# Editing a nanobody against ribosomal protein bS6

Target, small ribosomal subunit protein bS6 (Terrabacteria group): MRQYELMCILNPDLEESRIDEIVNRFQEIVRNNGGEVQGVDKWGKKRLAYPIKRFHDGYYVVMNFTGNNELLKELDRIAKITEENLRHIIVRRD

Starting nanobody: EVQLVESGGGLVQPGGSLRLSCAASGFTVGGFNMAWFRQAPGKEREGVSGIILEGIYTYYADSVKGRFTISSDNAKNTVYLQMNSLRPEDTAVYYCARFEEGGIIDYSGDANAYWGKGTLVTVSS

Predicted structure:
């Protein structure tokens, strides 16, 4: 198990409750695939230097977690098919 | 056609500095997740640093944190890696990579990433 960070940029027009649902889904993927969520930071809405899908703002969320390669592939896969997720990246922290 | 061209590699003594450049064509660097990877002889390719949205989010591997700085210049469509306080362990071929709207820095096998040809950095006395 290694330490990782997911940064994602969500649709800025989402209600807080929908943001929470999406973030909880990502956390469940981590837990259901043998990982542990170490923290979630909602950085909030920020102006984008480059528009994404015509959005000039984005809602930033950072999640720190432990996992392995198979967990990373599944989290990346689900994030890619989540329509409200405009951009993300998973990076190794340790 | 998407192209990434790395430059700026070379031979440098321990403690020295180099600045790598990744010139991009066929897309705008600000629109994608950009990263530097490296591969030492006999080792797997590993993530070094990444940048999203002109530096709103940057990341560094622990082994380079405090010594390396990633940046971008949208006007020149180029991503940079400033490498200071270089060590022999930093010797590797350095690759620039473009990821789609997602990706995994630690995983060099991402089929959706575009890679440059690399630039060799040798840190030796």

The site is a face of the target's β-sheet, where M7, W43, I89 and V91 form a nonpolar patch bordered by charged E5, R87 and R92. A neighboring helix presents L72, D76 and K80. The binder's CDR2 lies over the sheet, CDR3 pairs with the strand containing H88 and I90, and CDR1 reaches Y50 and R87.

All structures and binding effects here are computed, and none has been tested by experiment. Numbering runs sequentially along each chain, without an antibody scheme. Every edit is to the binder and is compared with the incumbent, the best design up to that trial.

## Y59R

What Y59R is predicted to do to binding is weaken it. The CDR2 tyrosine rests against target V91, whereas the arginine variant has no reliably modeled placement. A positive charge may be unwelcome near target R92 and R93. The starting design remains the incumbent.

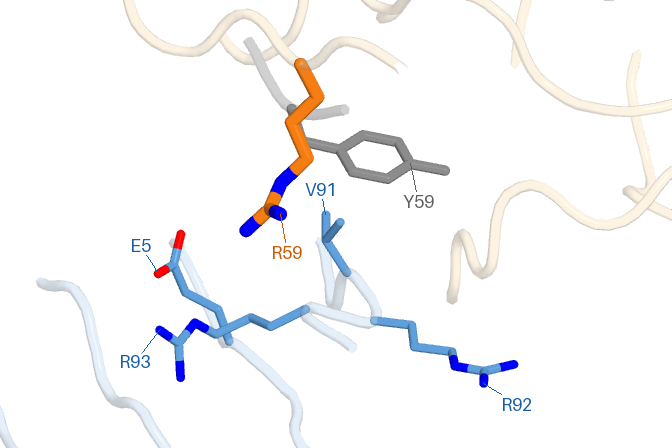
Y59R near target E5, V91, R92 and R93, with the old side chain gray, the new one orange and target residues blue. Only one of the repeated predictions is pictured each time, with dashes for its possible hydrogen bonds; some don't hold up in repeat predictions, and the text doesn't count them.

## Y59V

It seems from the prediction that the Y59V variant binds less strongly than the incumbent. Its placement is also uncertain. Since valine is neutral, charge cannot explain both results, and the shared loss of the ring against target V91 is a likelier cause. Y59 stays.

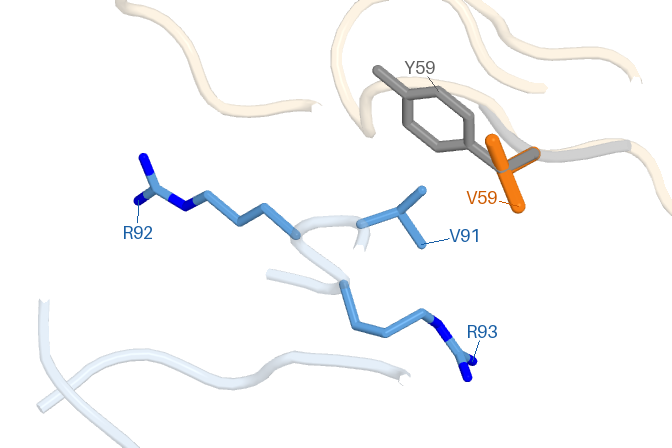
Y59V with target V91, R92 and R93.

## E54G

Here E54G is examined, and predicted binding is enhanced. The CDR2 glutamate only grazes target A49, and glycine makes no lasting contact. Binder Y59 gains a hydrogen bond to the backbone of target R92, while binder N33 stops leaning on target R87. Glycine may let the loop settle more comfortably. This variant becomes the incumbent.

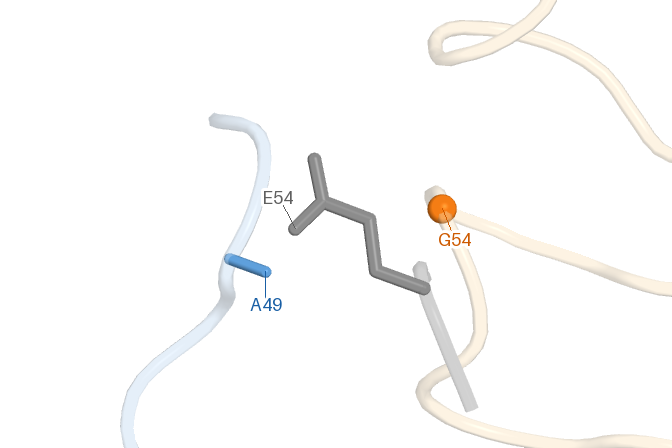
E54G beside target A49.

## G31I

The predicted effect of G31I is to weaken binding. Either residue at this CDR1 position hydrogen-bonds to target R87 through its backbone, so the side chain adds no contact. Binder T28 also leaves target Y50, suggesting that the bulk disturbs the loop. G31 stays.

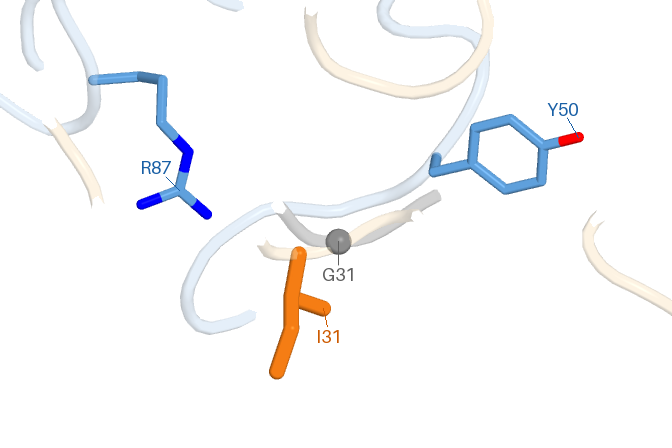
G31I with target Y50 and R87.

## I52L/G102D/N112D

The I52L/G102D/N112D variant appears in the model to bind more strongly than the incumbent. The binder shifts, and CDR2 position 52 moves from target M7 to I89. Binder L53 now covers target M7 and I89, and binder Y57 reaches target V91, though binder N33 loses its hold on target H88 and I89.

In CDR3, the formerly marginal position 102 sets an aspartate against target R87, a suitable pairing of charges. Position 112 goes from brushing target K80 to no stable contact. This trial cannot divide the credit, and all three edits enter the incumbent.

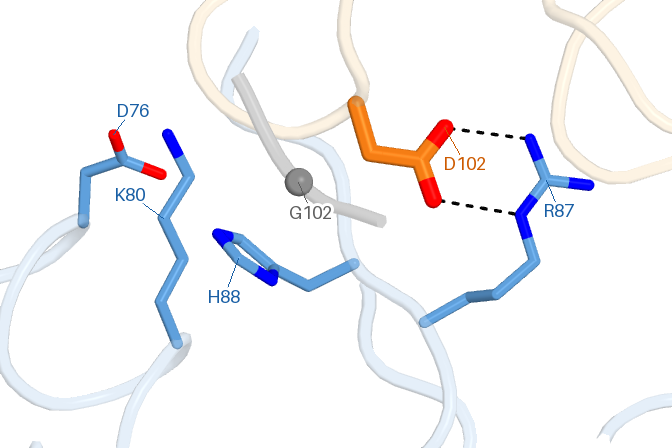
G102D with target D76, K80, R87 and H88.

## Y107F

Y107F is examined here, and it enhances predicted binding. The CDR3 tyrosine has no persistent contact in the incumbent, but phenylalanine settles against target V91. Without a hydroxyl to satisfy, the ring probably suits that nonpolar surface better. Binder Y59 also meets V91, while binder I104 and I105 give up side-chain contacts with target I90 and V91, respectively. F107 is carried forward.

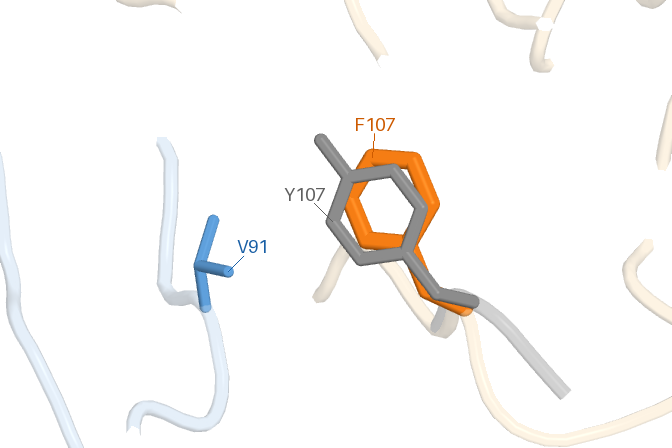
Y107F beside target V91.

## L53Y/G103P/S108T

What L53Y/G103P/S108T does to predicted binding is weaken it greatly. In CDR2, Y53 keeps leucine's partners, target M7, I9, R87 and I89, and adds hydrogen bonds to the backbone of H88 and I89. In CDR3, T108 turns a glancing contact with target R92 into a hydrogen bond.

However, P103 loses glycine's backbone pairing with target H88, consistent with proline's lack of an amide hydrogen. The salt bridge from binder E101 to target K80 also disappears. These losses may outweigh the gains, though no edit is isolated. The incumbent stands.

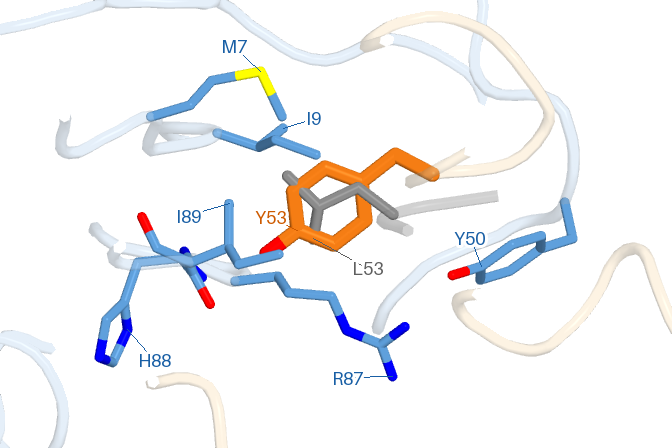
L53Y with target M7, I9, Y50, R87, H88 and I89.

## G31W/N33L/L52Y

It seems that the G31W/N33L/L52Y variant binds far less strongly than the incumbent in the model. In CDR1, W31 lies against target Y50, which glycine only skims, and L33 trades asparagine's hydrogen bond to target R87 for contact with I89. Y52 extends from target I89 to M7, while binder L53 loses target M7, R87 and I89. The added bulk may crowd L53 out, but the edits share the blame and none is kept.

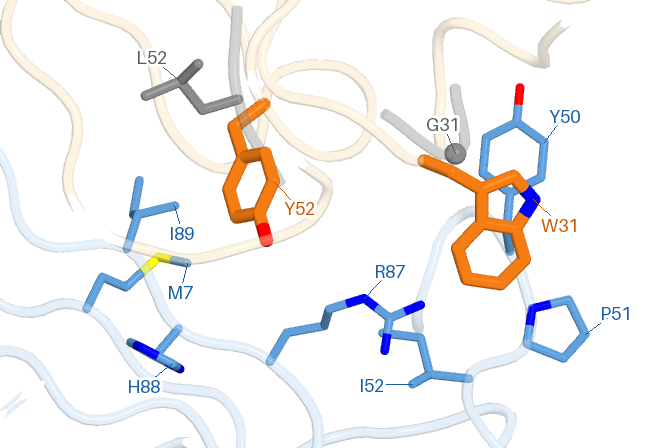
L52Y and G31W with target M7, Y50, P51, I52, R87, H88 and I89.

## G30I

Here G30I is examined, and predicted binding is essentially unaffected. Isoleucine sits against target A49 and Y50, where the CDR1 glycine makes little contact. Meanwhile binder L53 loses target I9 and R87, and binder Y59 loses target V91. Gains at the rim may simply offset losses on the sheet. The incumbent keeps G30.

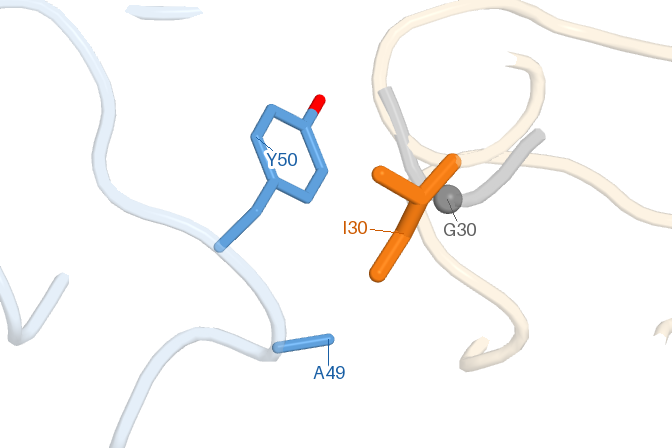
G30I with target A49 and Y50.

## Y57L

What Y57L is expected to do to binding is weaken it. The CDR2 tyrosine spreads over target E5, M7, I89 and V91 and hydrogen-bonds to E5 and R93. Leucine retains only M7. It probably lacks both the breadth and the polar tip for this boundary between nonpolar and charged surface. Y57 stays.

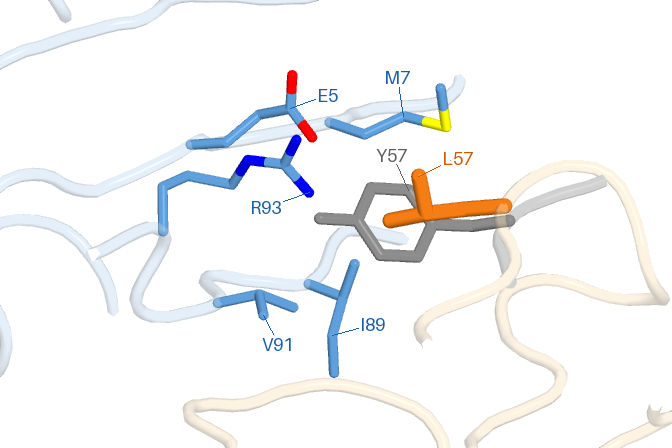
Y57L with target E5, M7, I89, V91 and R93.

## L52I

The L52I variant is predicted to bind far less strongly than the incumbent. Both isomers touch target I89, but with isoleucine, binder Y57 loses I89 and its hydrogen bond to target E5. Branching next to the backbone may push the neighboring CDR2 residues out of position. This reversal supports a contribution from I52L in the earlier combination, and L52 stays.

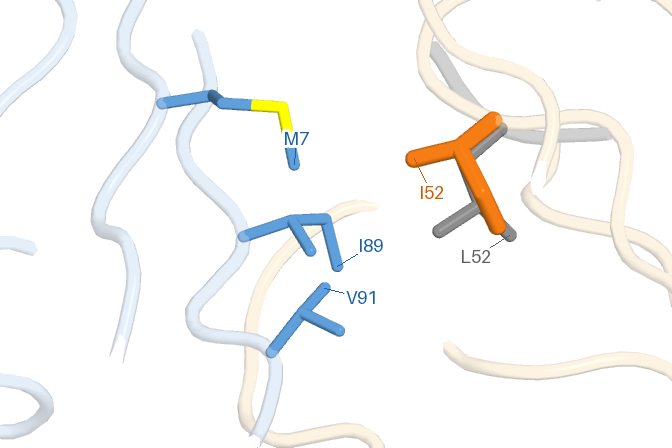
L52I with target M7, I89 and V91.

## N33D

N33D is examined here, and it sharply diminishes predicted binding. The hydrogen bond to target R87 becomes a salt bridge, which looks favorable in isolation. Yet binder D102 already pairs with that arginine, and a second carboxylate may compete with it or be costly to bury. Binder L53, Y57 and Y59 also lose contacts on the sheet. N33 stays.

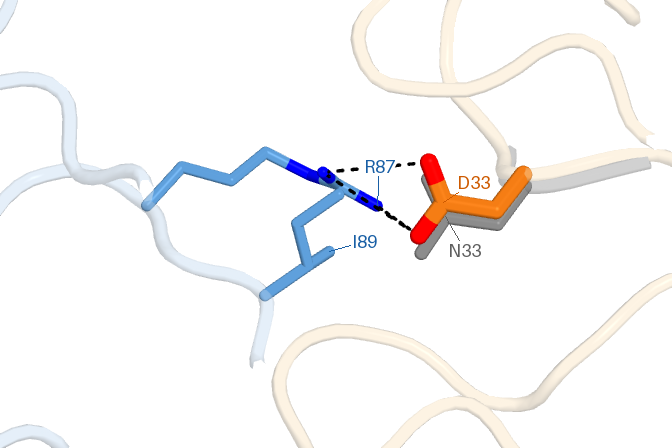
N33D with target R87 and I89.

## G31V/Y57Q/I104K

The predicted effect of G31V/Y57Q/I104K is to weaken binding greatly. V31 makes a backbone hydrogen bond to target R87, which glycine only grazes in the incumbent. Q57 keeps just target M7, losing tyrosine's hydrogen bonds and wider coverage. In CDR3, K104 retains target L72 but loses D76, forming no salt bridge despite the opposite charge. The damage at 57 resembles that from leucine, though its share is unknown. The incumbent is unchanged.

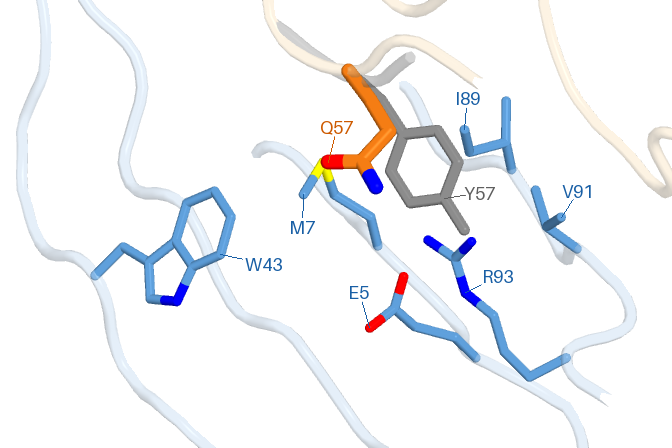
Y57Q with target E5, M7, W43, I89, V91 and R93.

## D102G

It seems from the prediction that the D102G variant binds far less strongly than the incumbent. Aspartate's salt bridge to target R87 disappears, leaving glycine in faint contact with H88. Binder L53 loses target I9, and binder Y57 loses target I89 and V91. This reversal suggests that the charge pair helps seat the whole interface. D102 stays.

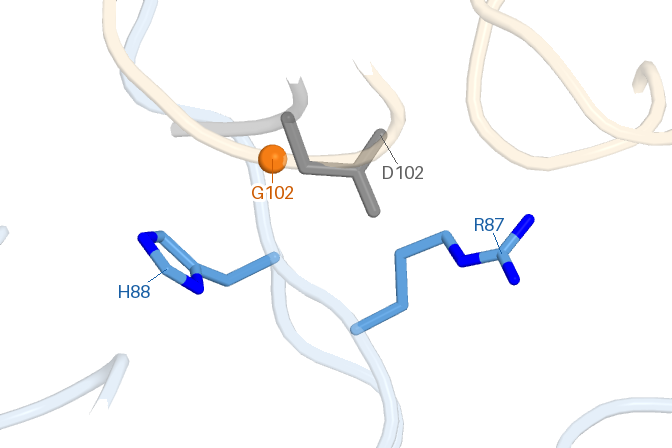
D102G with target R87 and H88.

## I105G

Here I105G is examined, and predicted binding is greatly diminished. Glycine preserves the CDR3 backbone pairing with target I90 and extends it to R92, but isoleucine's contact with I89 is gone. Binder L52 and Y57 lose I89 as well. The side chain probably supports a nonpolar cluster that backbone bonds cannot replace. I105 stays.

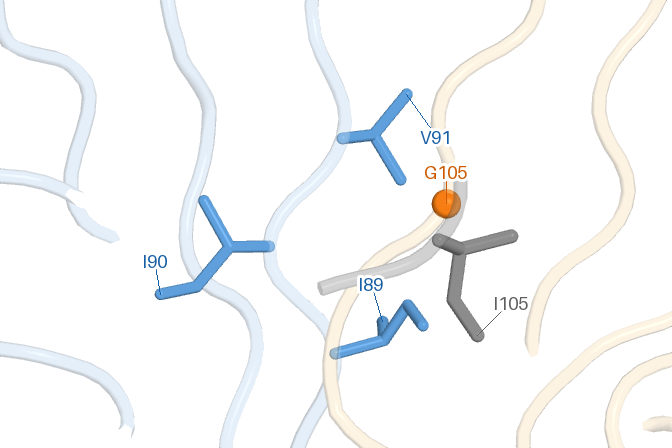
I105G with target I89, I90 and V91.

## L53G

What L53G does to modeled binding is weaken it. Leucine's coverage of target M7, I9, R87 and I89 gives way to a backbone hydrogen bond with target Y60. Binder E101 and D102 also lose their salt bridges. Leucine likely both fills this patch and steadies the binder's position, and it stays.

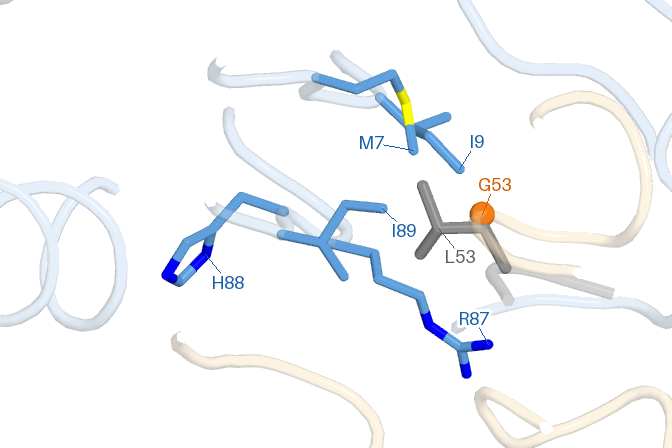
L53G with target M7, I9, R87, H88 and I89.

## Y57F

The Y57F variant appears in the model to bind less strongly than the incumbent. Removing the hydroxyl eliminates the hydrogen bonds to target E5 and R93. The ring keeps M7 but moves from I89 and V91 toward W43 and V62. Together with the leucine and glutamine variants, this suggests that the position needs both a ring and a polar tip to anchor it. Y57 stays.

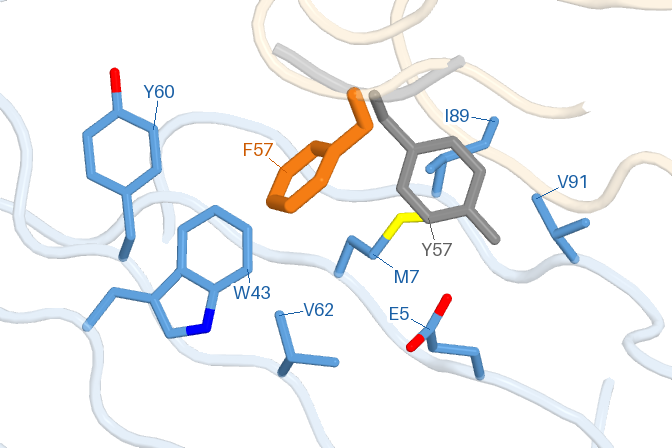
Y57F with target E5, M7, W43, Y60, V62, I89 and V91.

## G103F

G103F is examined here, and it sharply diminishes predicted binding. Phenylalanine contacts target K80 and H88 and keeps the backbone pairing with I90. As in the proline variant, the pairing with H88 and binder E101's salt bridge to K80 are lost. Phenylalanine has an amide hydrogen, so lack of room for a side chain is the likelier common cause. G103 stays.

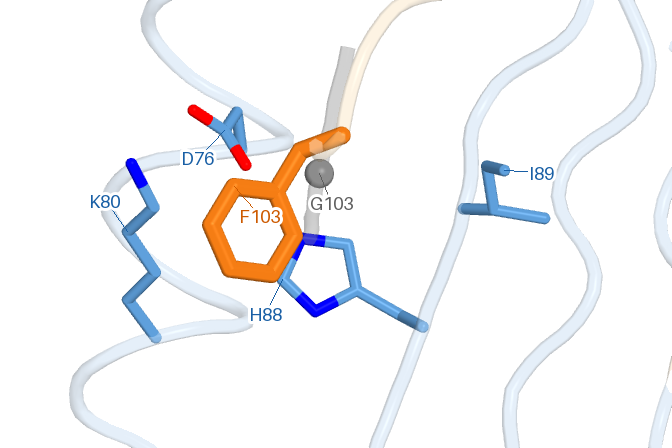
G103F with target D76, K80, H88 and I89.

## I104M

What I104M is predicted to do to binding is weaken it. Methionine keeps isoleucine's contacts with target L72 and D76 and adds K73, so the contacts do not explain the result. A long, flexible side chain, like the earlier lysine, may be costlier to hold in place. I104 stays.

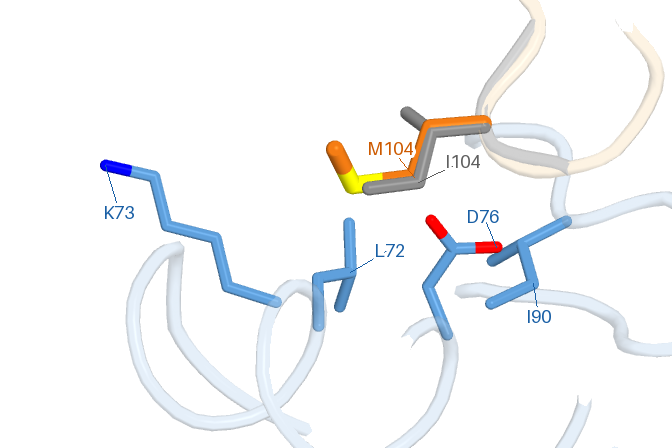
I104M with target L72, K73, D76 and I90.

## The I52L/E54G/G102D/Y107F/N112D design

The best design overall is the incumbent established by Y107F. It is predicted to bind far better than the start, with a confidently modeled interface.

Final nanobody: EVQLVESGGGLVQPGGSLRLSCAASGFTVGGFNMAWFRQAPGKEREGVSGILLGGIYTYYADSVKGRFTISSDNAKNTVYLQMNSLRPEDTAVYYCARFEEDGIIDFSGDADAYWGKGTLVTVSS

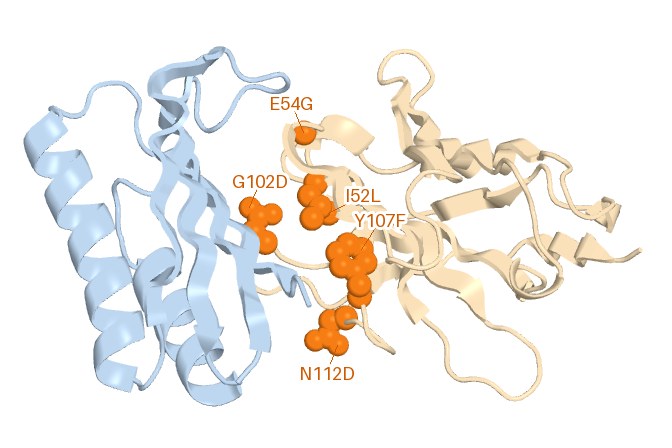
The final complex, with the target pale blue, the binder pale orange and side chains that differ from the start as orange spheres.

## What the target wants

The predictions favor close nonpolar coverage of the target's M7, I9, I89 and V91. On the binder, that means leucines at 52 and 53, isoleucine at 105, tyrosine at 59 and phenylalanine at 107. Position 57 favors tyrosine, whose ring covers the patch while its hydroxyl reaches target E5 and R93.

Along the target's H88–I90 strand, the models favor backbone pairing through binder G103 and I105, with binder I104 against the helix. Target R87 is best served by aspartate at binder 102 and neutral asparagine at 33, and binder E101 pairs with target K80. Glycine is preferred to glutamate at 54, while the value of D112 is never isolated.

The predictions argue against side chains at binder 31 and 103, isoleucine at 52 in this arrangement, a second acid near target R87, and stripping the side chains from 53, 102 or 105. New contacts are a poor guide on their own, since variants that gain them often loosen the existing fit on the sheet.